# Designing a minibinder against a bacterial acyltransferase: a strand, two helices and a charged edge

The target is an acyltransferase from the marine bacterium *Pseudoalteromonas luteoviolacea*, and the binder is a minibinder of 81 residues.

Target sequence: MFKNLTRLISYALKFRRVDKSYLTINIGKNIRLYYPEKVQHEGYLHLNDDNFIDARGGVDFGKNVILAPKVCILTYNHDYDNVGWVPYSPKIIMKGVEIGQDCWIGYDSLLLPGTRLGNNTVVAAKSVLKGSYPDNVLIAGNPAKVIKALEKSDDAIQYLIQKFGGIS

Starting binder sequence: MEEREQVVEVGGRRYTLRIRANFDDPDYPSVRLELSGGMRIIINMYLDSDEMVREIREILRSEENRRRFLRLLLRLLGLIR

Computed backbone of the complex, before any changes:
């Protein structure tokens, strides 16, 4: 009973490390979420319209993460550099993605396998992230680079999460 | 905009589900589900299919369906059975 609601809700509730005092999950339209059992989050997660997340290599969200529309997260690649195969071998190469707390990932950005994003970081629209990025920065471009340092109060971050915590 | 509240008691613990459904814009039907009972979980979601809208409407119309849905959410969280 309620198969269509349960299918989507069960994926949202399979996130590990649910903080029962702080969990708010916002689910936009047309979300593509694969391997939800390999996603971890700490609450106040906002999945926006047309987000695509293939989490087979693992995705770890810190607290208060907002994905703008069309953000794509990939955690695997094909073994294309194998001399014995064309175009790639049957092996799948997995590298997880880690996103720190209080991050906002801008519209249509792509997080490539192995991306590690620090805390309190803003990713500008249409950025392509690869590798590791420090805390408290604005990141932009393809490939994405640190543009400038950011400084935000904890109260400002919590207010933003509360403002986006419900659809009503 | 429709609102409902449903309570169940399991193992001496009281769980509450609050439901707020918004059908004002037929292109963007949505629901807010708030589950409490030693935790607080809020799910805000758009209803992407007619089937999801029908399921929410059935939950809004029937206490029996609200109780079944709340118990199902508790099972999905591993809080009962």
């Amino acid at each position: 009973m309620f198969k269509n609601l349960t299918r989507l809700i069960s994926y949202a509730l399979k996130f590990r490390r649910v903080d029962k005092s702080y969990l708010t999950i916002n689910i936009g339209k047309n979300i593509r979420l694969y391997y939800p059992e390999k996603v971890q989050h700490e609450g106040y997660l906002h999945l926006n319209d047309d987000n695509f997340i293939d989490a087979r290599g693992g995705v770890d969200f810190g607290k208060n993460v907002i994905l703008a529309p069309k953000v794509c997260i990939l955690t695997y690649n094909h073994d294309y550099d194998n001399v014995g195969w064309v175009p790639y071998s049957p092996k799948i190469i997995m590298k997880g993605v880690e996103i720190g707390q209080d991050c906002w990932i801008g519209y249509d950005s792509l997080l490539l396998p192995g991306t590690r994003l620090g805390n309190n970081t803003v990713v500008a629209a249409k950025s392509v992230l690869k590798g590791s990025y420090p805390d408290n920065v604005l990141i932009a471009g393809n490939p994405a680079k640190v543009i400038k340092a950011l400084e935000k109060s904890d109260d400002a971050i919590q207010y933003l999460i509360q403002k986006f915590g419900g659809i009503s | 905009m429709e609102e409902r509240e449903q309570v169940v008691e399991v193992g001496g613990r009281r769980y509450t589900l609050r439901i707020r459904a918004n059908f004002d814009d037929p292109d963007y039907p949505s629901v807010r589900l708030e589950l409490s009972g030693g935790m607080r979980i809020i799910i805000n979601m758009y209803l992407d299919s007619d089937e999801m809208v029908r399921e929410i409407r059935e939950i809004l119309r029937s206490e029996e369906n609200r109780r079944r849905f709340l118990r199902l959410l508790l099972r999905l969280l591993g809080l009962i059975r």

## The site

The target offers three surfaces: its first helix with the two residues before it (Met1 to Leu13), a strand (Tyr22 to Ile27), and a charged edge around Lys29 and Asp49. In the starting design, binder strand 4 paired with the target strand through backbone hydrogen bonds from Ile42, Asn44 and Tyr46. Binder helices 1 and 2 covered the target helix, with Glu55 hydrogen bonding to Asn4 and Phe69 resting against target Phe2, Leu5 and Ile9.

No one has measured the affinity of these binders; every structure and every ranking here is a computed prediction. Each design was compared with the current lead and replaced it only if it ranked better.

## The charged edge and the pairing strand

The first design combined Tyr28 to Arg with Met39 to Gln. Tyr28 had lain against target Lys29, while Met39 had only grazed Lys20. The pair was favored by the calculation and became the current lead. Arg28 formed a salt bridge with target Asp49, and Gln39 a hydrogen bond with Arg17. Charge and polarity matched to this edge probably helped, though the two swaps were not separated.

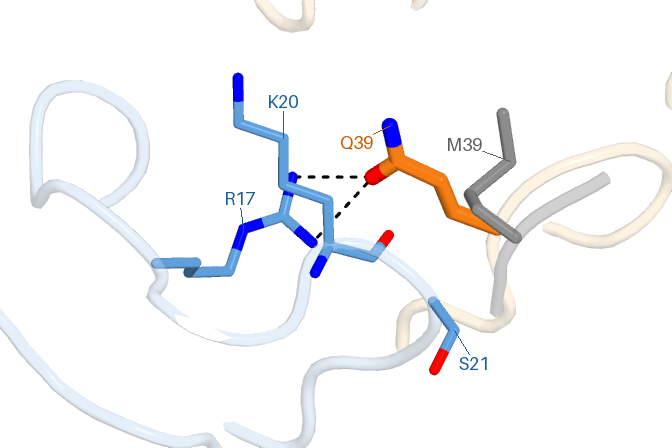
Met39 to Gln near target Arg17, Lys20 and Ser21, with the old side chain gray, the new one orange and the target blue. Throughout, dashed lines are the polar contacts of just the one model drawn; only those that persist from model to model count as bonds in the text.

The next design carried Ile43 to Met, Met45 to Trp, Leu76 to Phe and Leu77 to Val. These residues touched target Ile25, Leu8 and Ile9, Thr6, and Leu13, respectively. The design ranked far worse, and the lead stood. Met43 and Trp45 actually reached more nonpolar target residues, while Met52 lost Leu5. The contacts do not explain so large a drop.

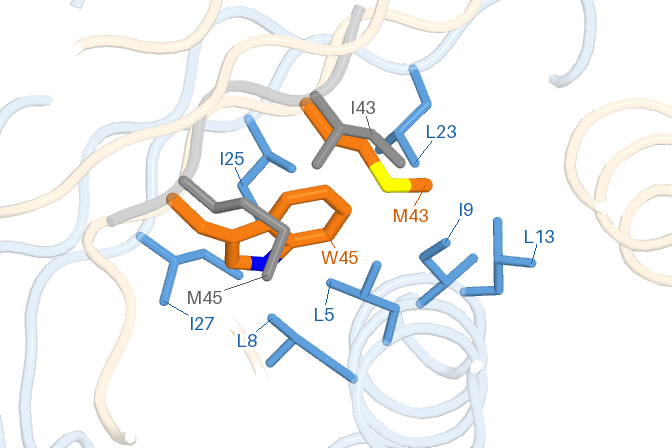
Met45 to Trp and Ile43 to Met beside target Leu5, Leu8, Ile9, Leu13, Leu23, Ile25 and Ile27.

Arg28 to Lys was then joined by Asn65 to Ser. Arg28 held the salt bridge to Asp49, and Asn65, in helix 2, rested on target Phe2. In silico this design greatly underperformed the current lead, which was kept. Lys28 had no steady contact, and Ser65 hardly reached Phe2. Lysine has the same charge as arginine, so the lost salt bridge probably reflects its different size and shape.

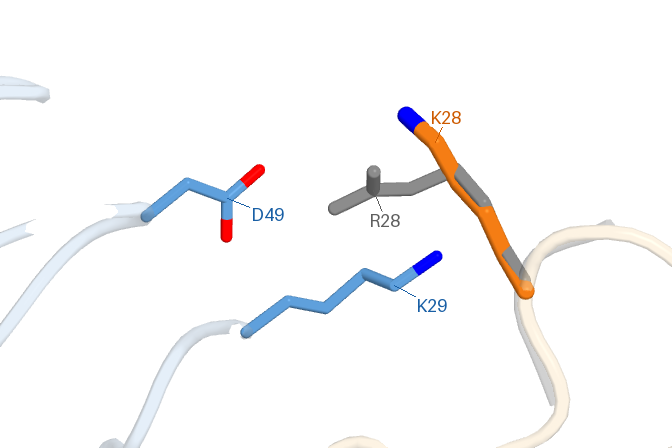
Arg28 to Lys near target Lys29 and Asp49.

Four swaps followed together: Arg28 to His, Ile41 to Gln, Ile56 to Val and Asn65 to Glu. Ile41 touched target Leu23, and Ile56 touched Leu5. The combination was strongly disfavored by the calculation and was dropped. Val56 and Glu65 kept their contacts, but His28 had none. Gln41 left Leu23 to hydrogen bond with Arg17 and the backbone of Lys20, and Arg40 lost its backbone pairing with Leu23. Trading a nonpolar side chain for a polar one beside Leu23 may have contributed.

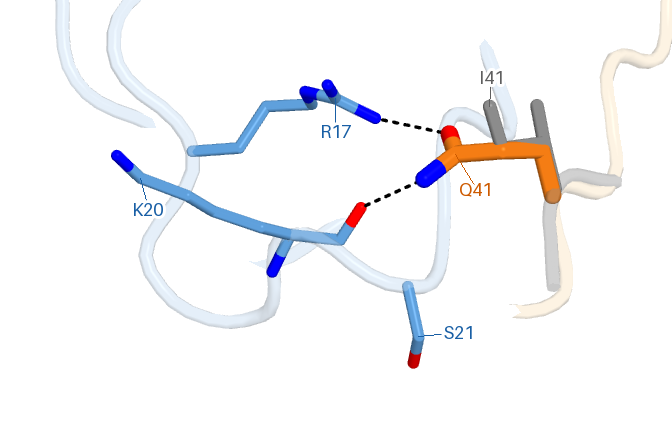
Ile41 to Gln near target Arg17, Lys20 and Ser21, with the old binder laid onto the new pose.

## Helix 2 and strand position 42

Arg68 to Ile and Leu73 to Trp came next, both in helix 2. Arg68 lay against target Met1, and Leu73 against Ile9. The design ranked worse, so neither swap was carried forward. Ile68 added contact with Phe2 and Trp73 with Leu13, while Met52 again lost Leu5. More nonpolar contact did not bring a better ranking, and the contacts do not say why.

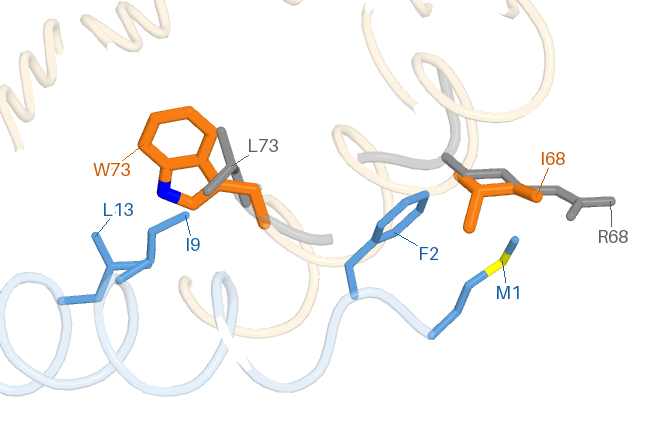
Arg68 to Ile and Leu73 to Trp near target Met1, Phe2, Ile9 and Leu13.

Another design paired Ile42 to Asp with Glu58 to Val. Ile42 made backbone hydrogen bonds with target Leu23 and Ile25 and touched Thr24; Glu58 had no steady contact. The ranking was essentially unchanged, and the lead stayed as it was. Asp42 kept every one of those contacts, and Val58 settled on Phe2. Since the pairing at 42 runs through the backbone, its side chain is probably freer to vary.

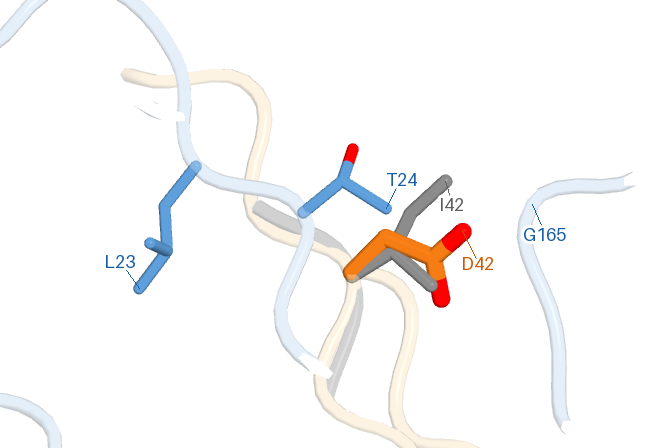
Ile42 to Asp near target Leu23, Thr24 and Gly165.

Ile42 to Asp returned with Leu35 to Tyr, Asp48 to Ser and Leu72 to Glu. Leu35 had no steady target contact, Asp48 touched Lys29 and hydrogen bonded to the backbone of Asn30, and Leu72 touched Thr6. This set outperformed the lead in silico, and all four swaps were carried forward. Asp42 again kept its contacts and Ser48 its hydrogen bond, while Glu72 nearly lost Thr6 and Tyr35 gained nothing. Nearby, Phe69 gained Thr6 and Leu76 gained Ile9. These modest changes do not clearly account for the gain.

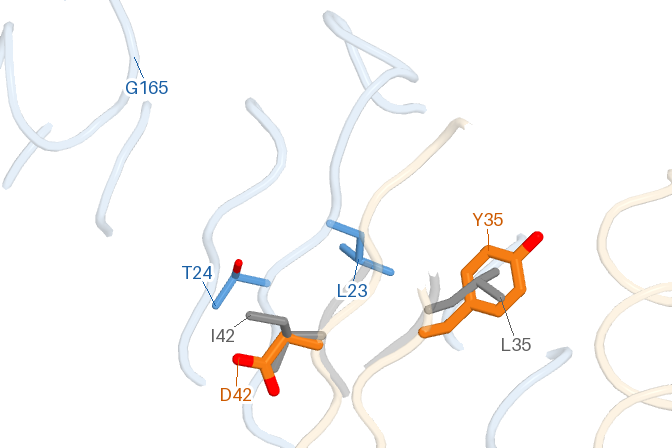
Ile42 to Asp and Leu35 to Tyr, with target Leu23, Thr24 and Gly165.

## Helix contacts and the strand's nonpolar face

The following design held Arg28 to Trp, Met52 to Ser, Glu55 to Val and Phe69 to His. Besides the Arg28 salt bridge, these positions supplied Met52's contacts with target Asn4, Leu5 and Leu8, Glu55's hydrogen bonds to Asn4 and the backbone of Leu5, and Phe69's contacts with Phe2, Leu5, Thr6 and Ile9. It was computed to be highly unfavorable and was set aside. The model could not place this binder reliably, so there are no new contacts to read. Losing polar and nonpolar partners together is a likely reason.

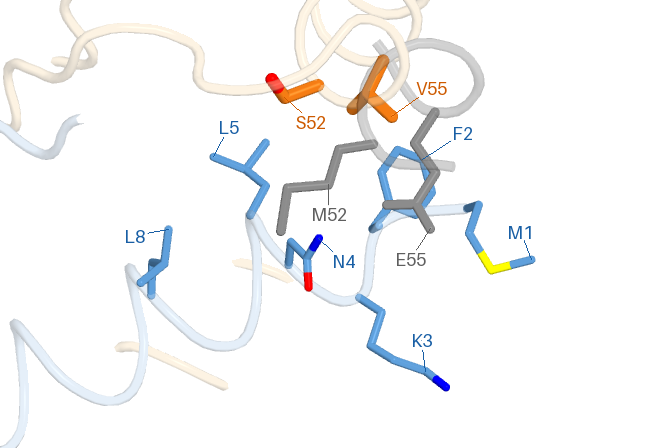
Glu55 to Val and Met52 to Ser near target Met1, Phe2, Lys3, Asn4, Leu5 and Leu8.

Arg40 to Lys, Ile43 to Gln, Leu47 to Ser and Leu76 to Glu were tried as a group. Arg40 paired through its backbone with target Ser21 and Leu23, Ile43 touched Ile25, Leu47 made only marginal contact, and Leu76 sat against Thr6, Ile9 and Ser10. The group ranked far worse and was not kept. Again the predicted placement was unreliable. Putting polar or charged side chains where Ile43 and Leu76 had met nonpolar residues may have contributed.

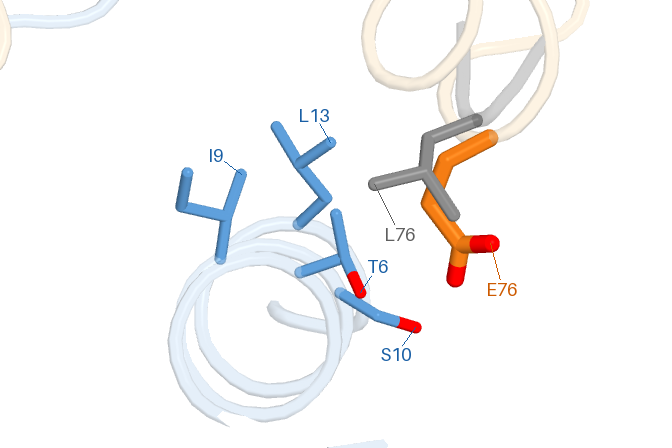
Leu76 to Glu near target Thr6, Ile9, Ser10 and Leu13, with the variant laid onto the earlier design's pose.

Ile41 to Thr was combined with Glu58 to Ile. Ile41 still rested on target Leu23, and Glu58 only grazed Phe2. The design was expected to reduce affinity substantially, and the lead was retained. Thr41 stayed on Leu23 and Ile58 made only marginal contact, but Phe69 lost Thr6 and Leu76 lost Ile9. Threonine is more polar than isoleucine, yet that alone hardly explains the size of the fall.

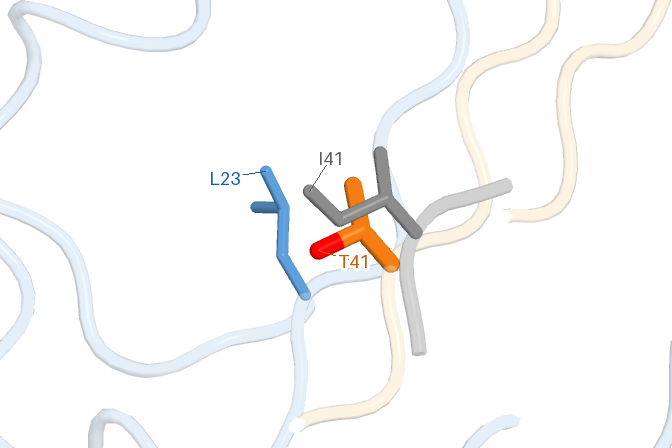
Ile41 to Thr near target Leu23.

Arg28 to Trp appeared again, now with Ile41 to Val, Leu47 to His and Glu58 to Arg. The old residues were the salt-bridged Arg28, Ile41 on Leu23, and two side chains with marginal contact. The calculation placed this design far below the lead, which did not change. Trp28 moved onto target His46, Lys163 and Phe164, His47 hydrogen bonded to Asp49, and Arg58 to the backbone of Met1. Against these gains, the Asp49 salt bridge and Gln39's contacts with Arg17 and Ser21 were gone, and the smaller Val41 barely touched Leu23. The losses may have outweighed the gains.

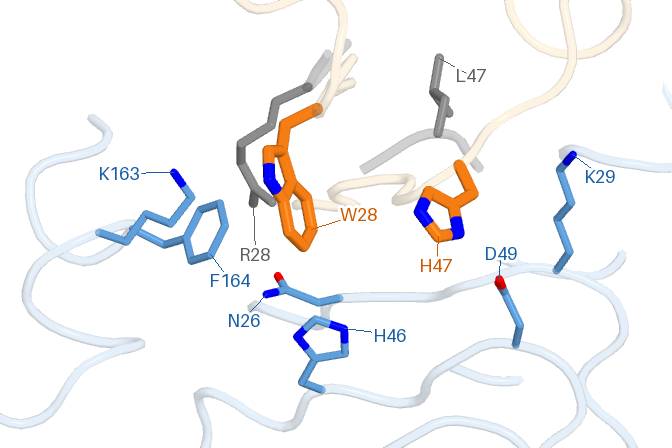
Arg28 to Trp and Leu47 to His near target Asn26, Lys29, His46, Asp49, Lys163 and Phe164, with the old binder laid onto the new pose.

## The loop before the strand, and the strand's polar residues

Gly38 to Asp was tested with Glu58 to Val. Gly38 barely met target Ser21, and Glu58 barely met Phe2. The pair was expected to enhance affinity, and both swaps entered the current lead. Asp38 had no steady contact, Val58 rested on Phe2, and Ile43 gained Leu23. A nonpolar side chain suits Phe2, but the same valine had earlier come with no change in ranking, so it cannot be given the credit.

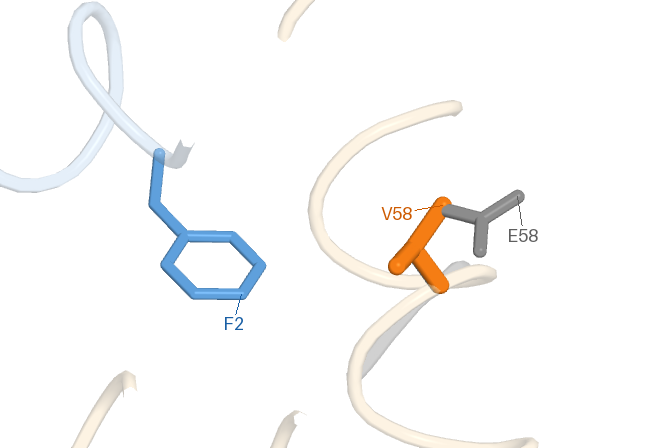
Glu58 to Val near target Phe2.

Asn44 to Leu and Tyr46 to Glu altered the middle and end of the strand. Asn44 paired with the backbone of target Ile25 and Ile27, and its side chain hydrogen bonded to Asn26; Tyr46 paired with Ile27 and covered Gly28 and Lys29. Together they ranked far worse, and the lead was unchanged. No dependable placement was predicted. Leucine's side chain cannot hydrogen bond to Asn26, which is one plausible cause.

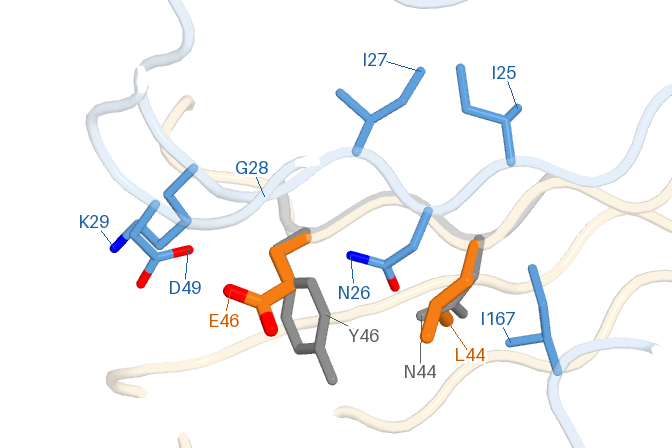
Tyr46 to Glu and Asn44 to Leu near target Ile25, Asn26, Ile27, Gly28, Lys29, Asp49 and Ile167, with the variant laid onto the earlier design's pose.

A broader set joined Ile41 to Trp, Asn44 to Trp, Met45 to Tyr and Ser48 to Gln. Met45 touched target Leu8, Ile9 and Ile27, and Ser48 hydrogen bonded to the backbone of Asn30; Ile41 and Asn44 were as before. The set was computed to be far less favorable than the lead and was rejected. Trp41 gained Ile9 and Leu13, and Trp44 gained Phe164. However, residue 44 lost its pairing with Ile27 and its hydrogen bond to Asn26, and Gln48 lost the one to Asn30. Bulky aromatic side chains probably disturbed the strand.

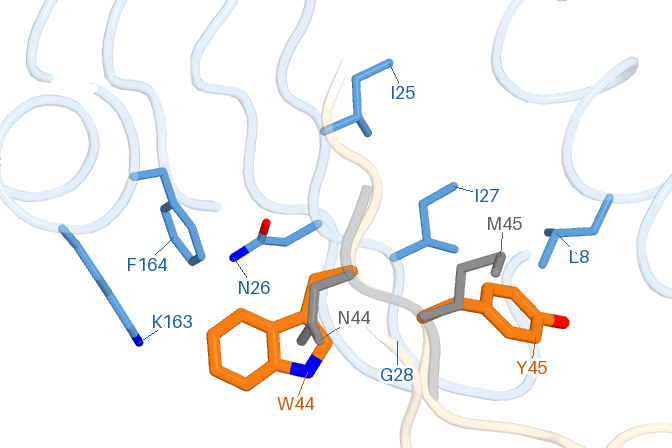
Asn44 to Trp and Met45 to Tyr near target Leu8, Ile25, Asn26, Ile27, Gly28, Lys163 and Phe164.

## Helices 1 and 2, and the strand's outer positions

Arg28 to Asn, Ile41 to Leu, Glu55 to Ile and Arg68 to Met were introduced together. Arg28, Ile41 and Glu55 held their familiar partners, Asp49, Leu23 and the start of the target helix, while Arg68 made marginal contact with Met1 and Phe2. The design ranked worse, and the lead remained. Asn28 hydrogen bonded to Lys29 instead of bridging to Asp49, Leu41 added Leu13, and Met68 rested on Phe2. Ile55 kept only Phe2; being nonpolar, it could not replace glutamate's hydrogen bonds, a likely part of the loss.

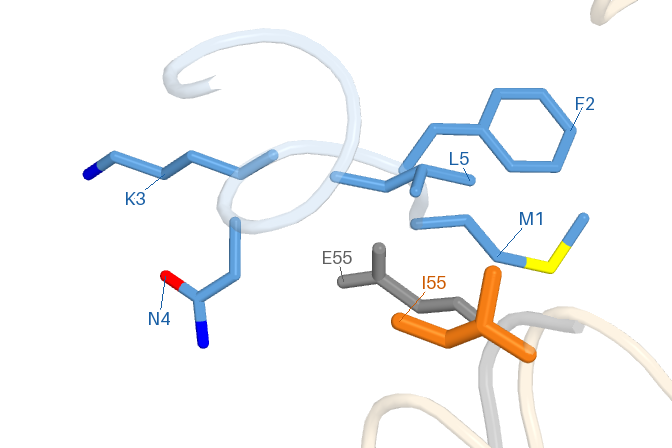
Glu55 to Ile near target Met1, Phe2, Lys3, Asn4 and Leu5.

Gln39 to Glu and Asp42 to Arg both changed charge. Gln39 hydrogen bonded to target Arg17 and touched Ser21, while Asp42 paired with Leu23 and Ile25 and touched Thr24. The pair was heavily disfavored by the calculation and was not adopted. Glu39 formed a salt bridge with Arg16 in place of the Arg17 contact, and Arg42 kept all the contacts of Asp42. Ile43, though, lost Leu23 and Ile25, and that lost nonpolar contact may have mattered.

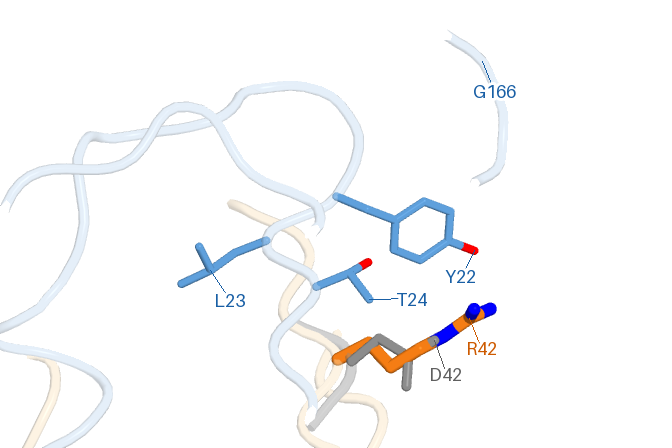
Asp42 to Arg near target Tyr22, Leu23, Thr24 and Gly166.

Ile56 to Phe and Phe69 to Met exchanged nonpolar residues in the two helices. Ile56 rested on target Leu5, and Phe69 on Phe2, Leu5 and Ile9. The design underperformed the lead in silico and was discarded. Phe56 kept Leu5, but Met69 kept only Ile9, and Leu76 exchanged Thr6 and Ile9 for Leu13. Losing an aromatic ring beside Phe2 and Leu5 is a plausible reason.

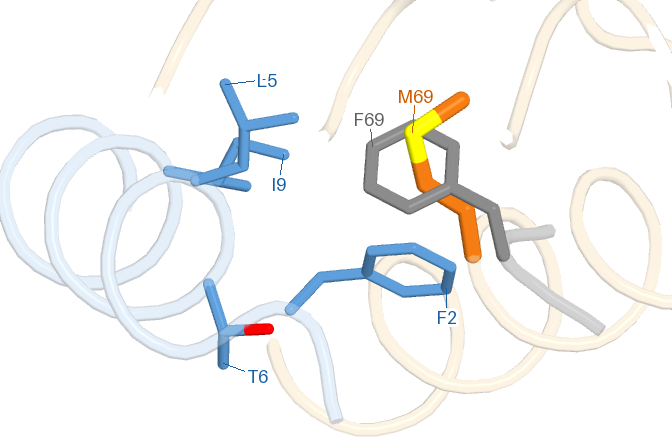
Phe69 to Met near target Phe2, Leu5, Thr6 and Ile9.

## The final design

The overall best was therefore the lead set by Gly38 to Asp and Glu58 to Val, added to the six swaps kept before them. It ranked far better than the starting design, with a confidently predicted interface.

Final binder sequence: MEEREQVVEVGGRRYTLRIRANFDDPDRPSVRLEYSGDQRIDINMYLSSDEMVREIRVILRSEENRRRFLRELLRLLGLIR

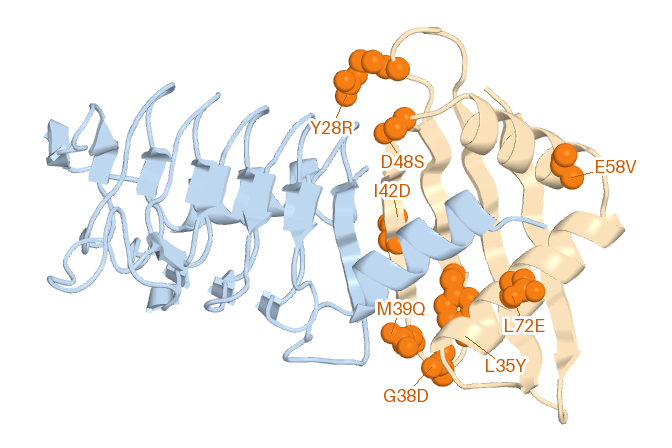
The whole final complex, with the target pale blue, the binder pale orange and the side chains that differ from the start shown as orange spheres.

## What this target wants from a binder

Every design changed at least two residues, so these lessons describe what the predictions favor, not the proven effect of any single swap.

The core is a strand that pairs with target residues Ser21 to Ile27. The predictions favor keeping Ile41 and Ile43 against Leu23 and Ile25, Met45 against Leu8, Ile9 and Ile27, Asn44 for its hydrogen bond to Asn26, and Tyr46 over Gly28 and Lys29. Every replacement tried at these five positions came in a losing design, whether polar, larger or only slightly different. Position 42 looks more tolerant: isoleucine, aspartate and arginine all kept the same contacts, although arginine appeared only in a losing pair.

On the helices, the target's first helix calls for nonpolar side chains at 52, 56, 69 and 76, with an aromatic one at 69, and for glutamate at 55 to hydrogen bond around Asn4. Valine at 58 is a reasonable choice beside Phe2, though its own contribution is unsettled.

At the charged edge, arginine at 28 suits Asp49; lysine, histidine, asparagine and tryptophan all came in losing designs, and none was shown keeping the salt bridge. Glutamine at 39 suits Arg17.

The predictions advise against adding bulky aromatics to the pairing strand, polar or charged groups where the binder meets nonpolar residues, and nonpolar replacements for Asn44 or Glu55. They also warn against judging by contact alone, since several designs gained contacts and still ranked worse.